Side-chain edits in a nanobody designed against a Roseovarius DUF465 protein

The site on the DUF465 domain-containing protein from Roseovarius poses a mixed chemical problem. Its largely helical surface places methionines and isoleucines beside arginines, aspartates and a histidine, so a binder must cover nonpolar side chains while leaving their polar neighbours with partners or access to water. All structures and binding effects described here are computed predictions, not measurements.

Target sequence: MSQLPKEFYDEFPDHADQIKKLEAENPDFRAKALRYHELQRAAHRAEMDEEPQSQEADVEMMKERDTMRDELMRHIMI

Starting nanobody (VHH): QVQLVESGGGLVQAGGSLRLSCAASGSISGIKFSGWYRQAPGKQRELVAAINSGGSTEYADSVKGRFTLSRDNAKNTVYLQMNSLKPEDTAVYYCNVAKEGDYWGQGTQVTVSS

Here is the predicted structure of the unmutated complex.
């Protein structure tokens, strides 16, 4: 599928056209967006205590997620 | 080249408000992205709010609903209105402009006491 998850589009609702363009033209953007989505899901599971990990692992996962969000947002906005 | 002049930081009690300003001068045509990052001691720098050339804005989830970014094109200035401030908002705030590369302000300290 060439589509990113609906949840990703919902997070950046004003940028759907640019995201579609980046997804089609930039495989690295698509890969980064999919990884960000997986980190968001992992963060949600940790908040719900469904797959508990060490506090250090949760902190590192959330740092990576936040870094990726900032990088993706910059790509989308430029 | 682009010069950035930041102002508006300071000390404020939790629940309070501050407004940051970042005035750009010099070769300012072609700016793609303007905004604010912040960095607290021992933490990584994070994007707080940004506006692109088309006028679209985005915010970090932690500040949505509390912070508002605006732009005055006549003054080449972006503003960050920070309301309902919390101690975790304490950081050095950096103005950033993206053109052919990145330009940064010197940073302004925001301290929110409990």
């Amino acid at each position: 599928m060439s589509q990113l998850p609906k949840e990703f589009y919902d997070e950046f609702p004003d940028h759907a056209d640019q995201i579609k363009k980046l997804e089609a033209e930039n495989p690295d953007f698509r890969a980064k967006a999919l990884r960000y989505h997986e980190l968001q899901r992992a963060a949600h599971r940790a908040e719900m205590d469904e797959e508990p990990q060490s506090q250090e692992a949760d902190v590192e996962m959330m740092k990576e997620r936040d870094t990726m969000r900032d990088e993706l947002m910059r790509h989308i906005m430029i | 080249q682009v010069q950035l002049v930041e102002s508006g930081g300071g000390l404020v009690q939790a629940g309070g408000s501050l407004r940051l300003s970042c005035a750009a001068s010099g070769s300012i045509s072609g700016i793609k992205f303007s905004g604010w990052y912040r960095q607290a001691p021992g933490k990584q720098r994070e994007l707080v709010a940004a506006i692109n050339s088309g006028g679209s804005t985005e915010y970090a989830d932690s500040v949505k609903g509390r912070f508002t970014l605006s732009r005055d094109n006549a003054k080449n200035t972006v503003y960050l209105q920070m309301n309902s401030l919390k101690p975790e908002d304490t950081a050095v705030y950096y103005c950033n402009v993206a053109k052919e590369g990145d330009y940064w302000g010197q940073g302004t300290q925001v301290t929110v006491s409990s």

Residues are numbered sequentially along each chain, not by an antibody scheme. In the starting model, CDR1 lies against target Arg74, Met77 and Ile78, CDR2 meets target His15, Arg69, Met73 and Met77, and CDR3 makes polar contacts with target Arg74. The framework reaches target Lys63, Thr67, Arg69, Asp70 and Met73. Each candidate is made from the current lead, initially this design, and compared with it.

Candidate 1. A50I changes a CDR2 alanine that rests against target Met77. The candidate ranks better and becomes the current lead. Ile50 reaches target Met73 and Arg74 as well as Met77, so the larger branched side chain probably fills space that alanine leaves empty. Elsewhere, binder Tyr37 gains a hydrogen bond to target Arg74, while binder Lys32 loses contact with target Ile78.

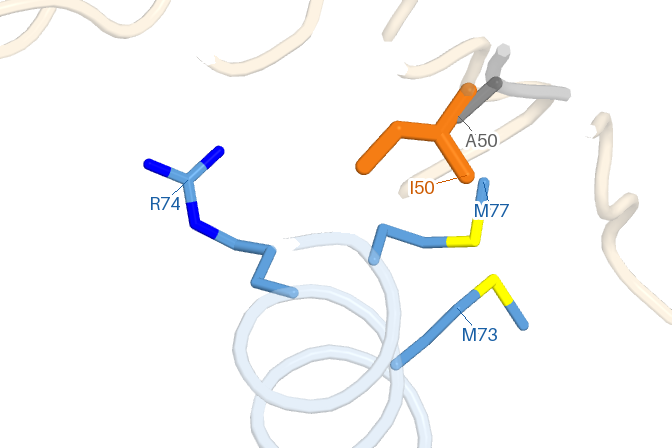
A50I is shown with target Met73, Arg74 and Met77, with the old side chain in gray, the new one in orange and target residues in blue. Here and below, any dashes link polar atoms that lie close in one sampled model; the text goes by what most predictions agree on, which may be fewer bonds.

Candidate 2. D102E lengthens the CDR3 aspartate that forms a salt bridge with target Arg74. Predicted binding is reduced, and Asp102 stays. Glutamate still makes the bridge, so the contacts do not explain the loss; its extra rotatable bond may make the same pairing more costly.

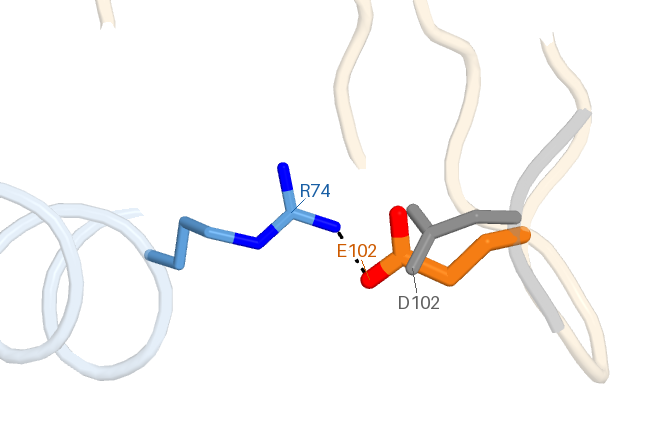
D102E is shown beside target Arg74.

Candidate 3. F33W+T57I alters a CDR1 phenylalanine lying against target Arg74, Met77 and Ile78, and a CDR2 threonine that grazes target Met77. The pair ranks far worse and is dropped. The model yields no reliable placement of the binder, so new contacts cannot be assigned. Tryptophan may be too bulky here, but the effects of the two edits cannot be separated.

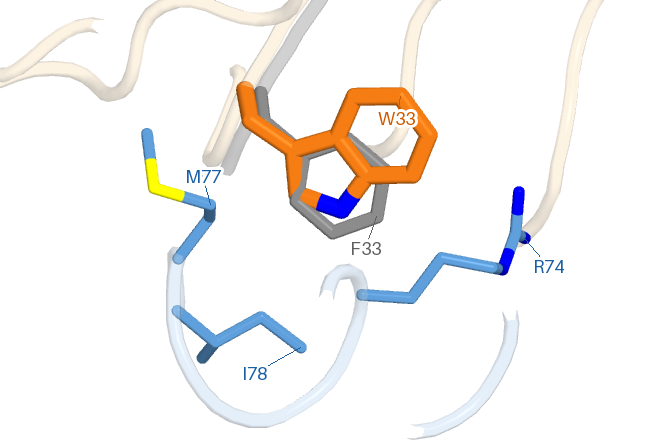
F33W is shown with target Arg74, Met77 and Ile78.

Candidate 4. S56Y+E58L acts on CDR2, where Ser56 just reaches target His15 and Met77, and Glu58 hydrogen-bonds to target His15 while lying against it, Met73 and Met77. The calculation strongly disfavors the pair, and neither edit is kept. Leu58 touches target Phe12, His15, Met73, Ile76 and Met77, Tyr56 remains peripheral, and binder Ile50 loses contact with target Arg74. Wider nonpolar coverage may fail to repay the lost hydrogen bond, although the tyrosine could carry its own cost.

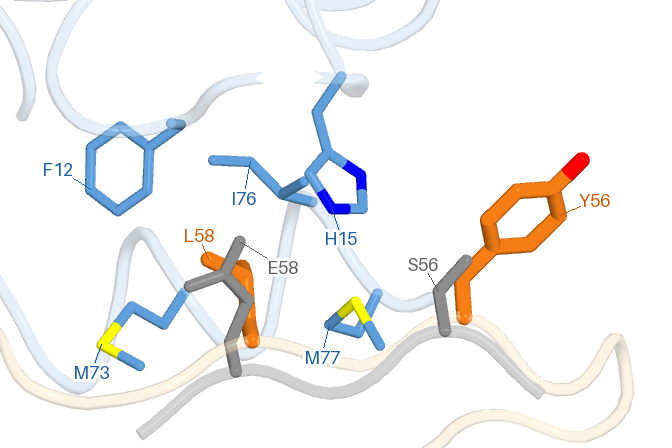
S56Y+E58L is shown with target Phe12, His15, Met73, Ile76 and Met77.

Candidate 5. T57S removes a methyl group from the CDR2 threonine at the edge of target Met77. Predicted binding is essentially unchanged, and the current lead stands. Serine makes the same marginal contact, which suggests that the methyl contributes little.

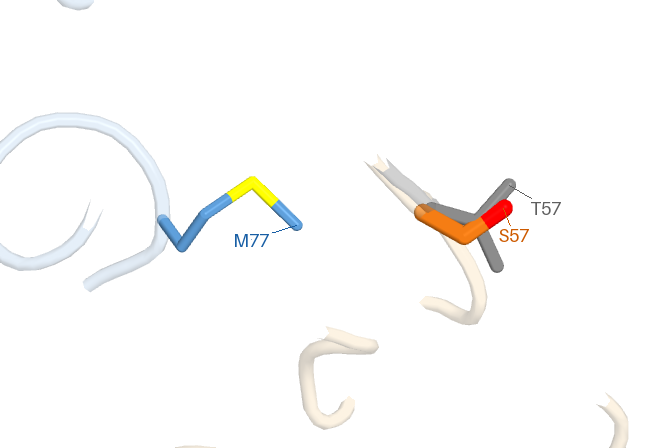
T57S is shown near target Met77.

Candidate 6. E58D shortens the CDR2 glutamate that hydrogen-bonds to target His15 and lies along His15, Met73 and Met77. This candidate ranks worse and is set aside. Asp58 keeps the hydrogen bond but fits closely against only Met73. Since the charge is preserved, the loss probably reflects a shorter reach across the nonpolar surface.

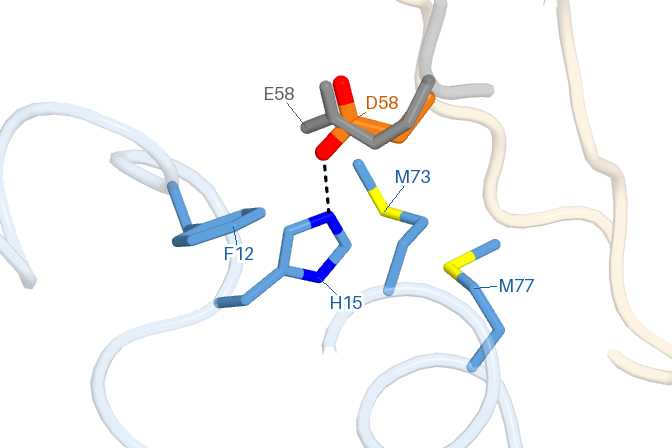
E58D is shown with target Phe12, His15, Met73 and Met77.

Candidate 7. D102S puts a small neutral side chain in place of the CDR3 aspartate paired with target Arg74. By the model, the candidate is far less likely to bind, and the edit is discarded. No dependable bound arrangement emerges. Serine cannot form a salt bridge, so the result suggests that this charge pair helps anchor the nanobody.

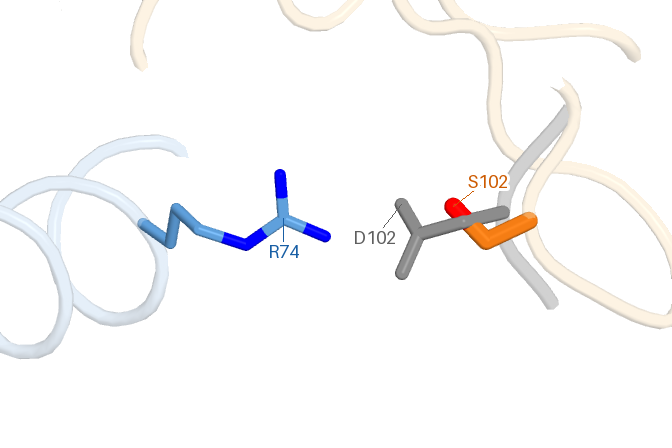
D102S is laid onto the earlier design's pose beside target Arg74.

Candidate 8. F33K replaces the CDR1 ring that contacts target Arg74, Met77 and Ile78 with lysine. Predicted binding is greatly reduced, so Phe33 stays. The modelled complex is too uncertain for its contacts to be read. A positive charge would plausibly repel target Arg74 and be costly to bury against its nonpolar neighbours.

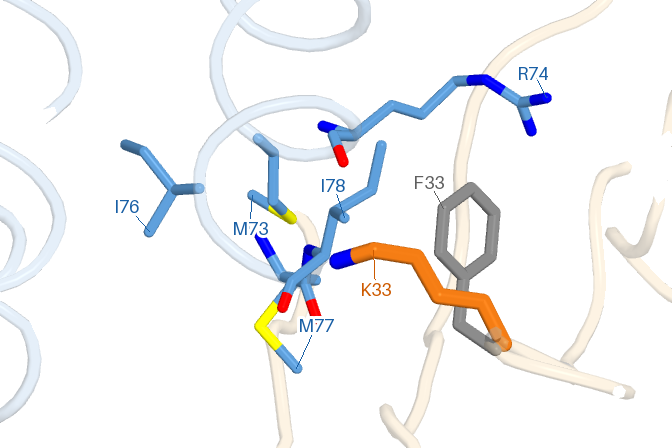
F33K is laid onto the earlier design's pose with target Met73, Arg74, Ile76, Met77 and Ile78.

Candidate 9. F33Y adds a hydroxyl to the same ring against target Arg74, Met77 and Ile78. The edit is disfavored by the calculation and is not kept. Tyr33 hydrogen-bonds to target Arg74 and still touches it and Ile78, but gives up Met77, while binder Asn96 loses its own hydrogen bond to Arg74. The hydroxyl appears to trade one polar contact for another at the expense of nonpolar packing.

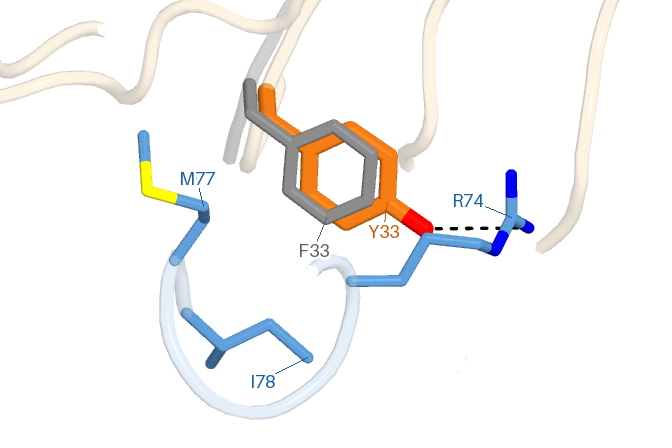
F33Y is shown with target Arg74, Met77 and Ile78.

Candidate 10. Y59I changes a CDR2 tyrosine whose backbone hydrogen-bonds to target Arg69. It ranks far worse, leaving the current lead in place. Ile59 has no persistent target contact, and binder Lys64 no longer sits near the like charge of target Arg69. Because the lost bond involves the backbone, the effect is probably indirect, perhaps a local shift caused by the β-branched side chain.

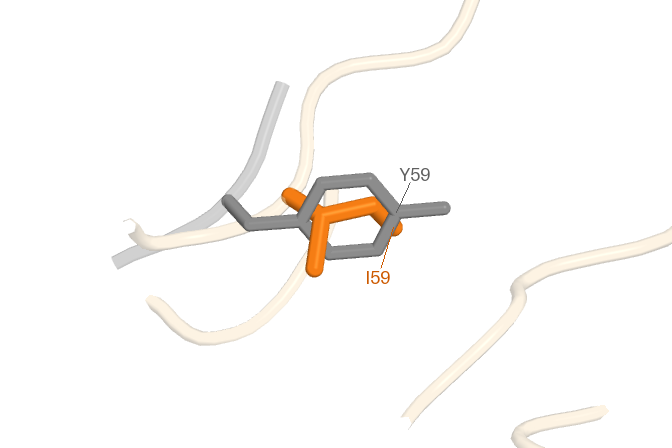
Y59I is shown with no target residue close enough to be drawn.

Candidate 11. I51D introduces an acid at a CDR2 isoleucine that only brushes target Met77. Predicted binding is sharply reduced, and Ile51 is retained. The model cannot place this binder with confidence. This isoleucine usually points into a nanobody's core, so a charge there may disturb the fold that supports CDR2.

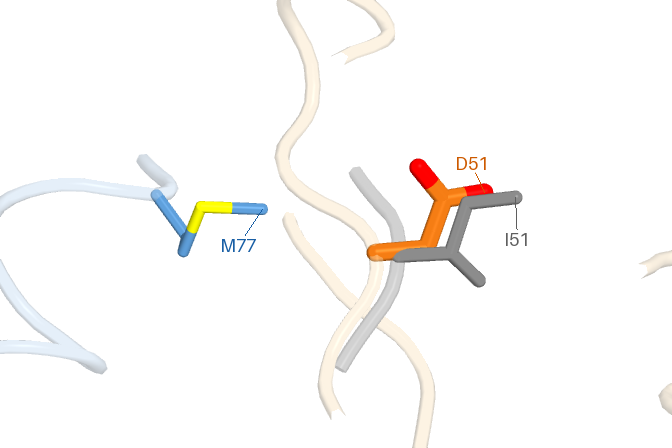
I51D is laid onto the earlier design's pose near target Met77.

Candidate 12. F33L exchanges the CDR1 ring on target Arg74, Met77 and Ile78 for a smaller aliphatic group. The calculation favors the candidate, which becomes the current lead. Leu33 touches the same residues, while binder Lys32 regains target Ile78 and binder Ile50 loses target Arg74. Leucine may let CDR1 settle more comfortably while keeping the contact nonpolar.

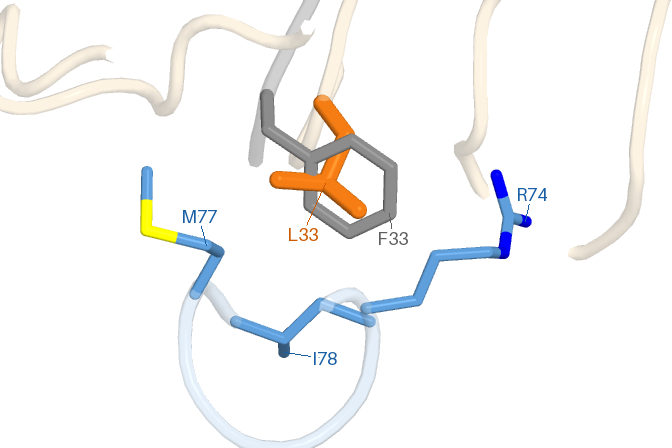
F33L is shown with target Arg74, Met77 and Ile78.

Candidate 13. Y59R replaces CDR2 Tyr59, which in the current lead only skims target Met73. The candidate ranks about the same, and tyrosine stays. Arg59 makes no lasting target contact. Tolerance of arginine, after the earlier loss with isoleucine, suggests that local shape matters more here than an aromatic ring, although the two edits are made in different leads.

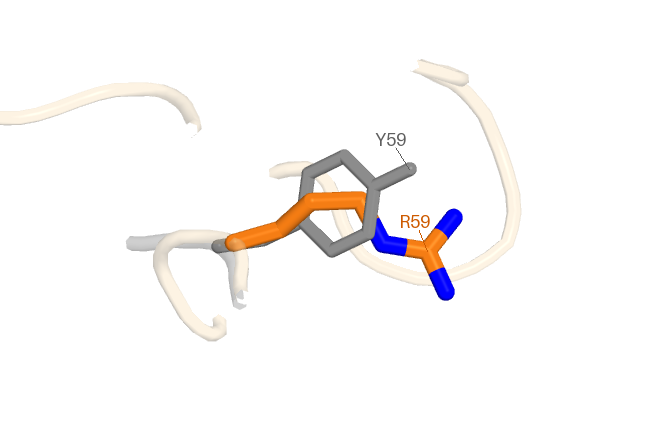
Y59R is shown with no target residue near enough to appear.

Candidate 14. S56D+E58M changes CDR2 Ser56, in glancing contact with target Met77, and Glu58, which hydrogen-bonds to target His15 and touches Met73 and Met77. Predicted binding is improved, and both edits enter the current lead. Asp56 now hydrogen-bonds to target His15 and rests on Met77, while Met58 covers target Phe12, His15, Met73, Ile76 and Met77. Candidate 4 has the same coverage without the hydrogen bond, so the gain may come from combining the two, though neither edit is tested alone.

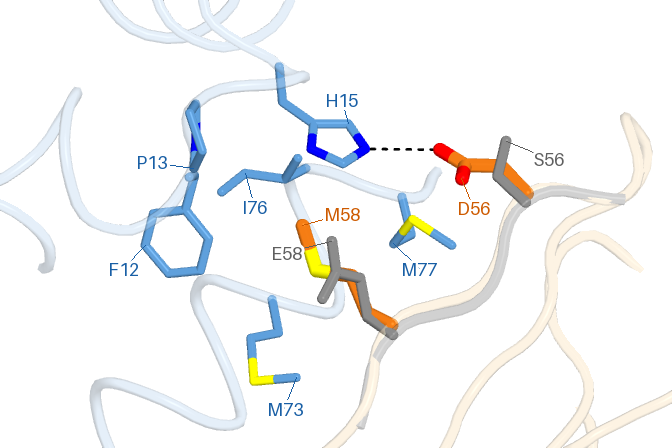
S56D+E58M is shown with target Phe12, Pro13, His15, Met73, Ile76 and Met77.

Candidate 15. L33F+D56P alters CDR1 Leu33, against target Arg74, Met77 and Ile78, and CDR2 Asp56, which bonds to target His15 and touches Met77. The pair ranks far worse and is not carried forward. Phe33 keeps leucine's partners, but Pro56 loses the hydrogen bond and scarcely reaches Met77. Binder Asn52 also stops packing against target Met77, and binder Lys64 is no longer near target Arg69. Undoing the leucine edit probably costs something, and proline may add to this by removing a polar partner and constraining the loop.

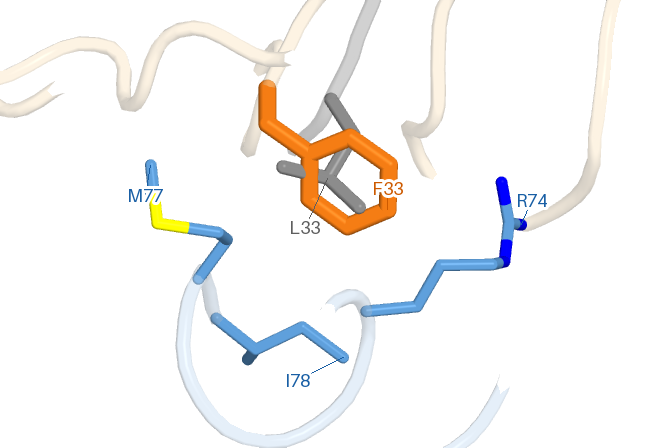
L33F is shown with target Arg74, Met77 and Ile78.

Candidate 16. M58F places a ring at the CDR2 methionine that spans target Phe12, His15, Met73, Ile76 and Met77. The model finds this candidate much less likely to bind, and Met58 stays. Phe58 touches only target Met73 and Met77. Binder Leu47 and Ile50 both lose target Met73, and binder Asp56 loses its bond to target His15. The rigid ring probably cannot follow the surface as methionine does and displaces its neighbours.

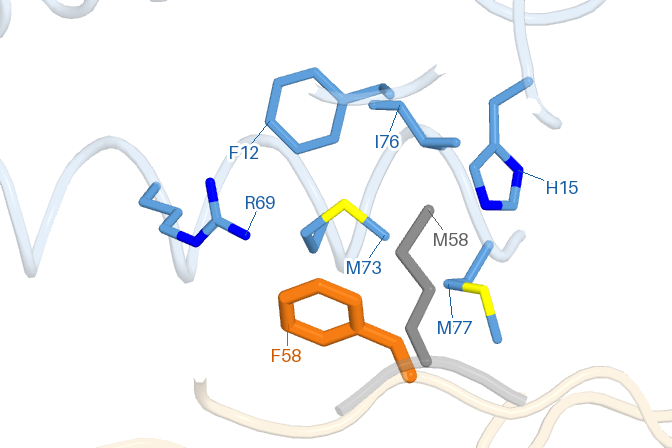
M58F is shown with target Phe12, His15, Arg69, Met73, Ile76 and Met77.

The best design overall is candidate 14, which carries F33L+A50I+S56D+E58M. It ranks far better than the starting nanobody, and its interface is predicted with confidence.

Final sequence: QVQLVESGGGLVQAGGSLRLSCAASGSISGIKLSGWYRQAPGKQRELVAIINSGGDTMYADSVKGRFTLSRDNAKNTVYLQMNSLKPEDTAVYYCNVAKEGDYWGQGTQVTVSS

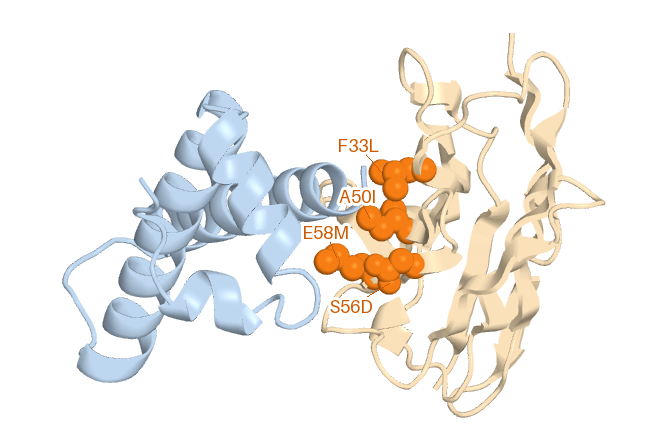
The whole final complex is shown with the target in pale blue, the binder in pale orange and the side chains that differ from the start as orange spheres.

The predictions favor a binder that covers the target's Met73, Met77 and adjoining nonpolar residues with medium-sized, nonaromatic side chains: leucine at binder position 33, isoleucine at 50 and methionine at 58. They also favor short acids beside this patch, with Asp102 pairing with target Arg74 and Asp56, introduced together with Met58, bonding to target His15. Unedited binder residues complete the modelled interface, including Tyr37 and Asn96 at target Arg74, Asn52 at target Met77, Gln44 at target Lys63 and Thr67, and Leu47 at target Asp70 and Met73.

The calculation disfavors aromatic rings or lysine at binder position 33, aspartate or phenylalanine at 58, and a longer acid or serine at 102. It also disfavors the combinations that remove the hydrogen bond to target His15, even where nonpolar coverage grows. Positions with little side-chain contact still call for care: serine at 57 and arginine at 59 are tolerated, but aspartate at 51 and isoleucine at 59 greatly reduce predicted binding.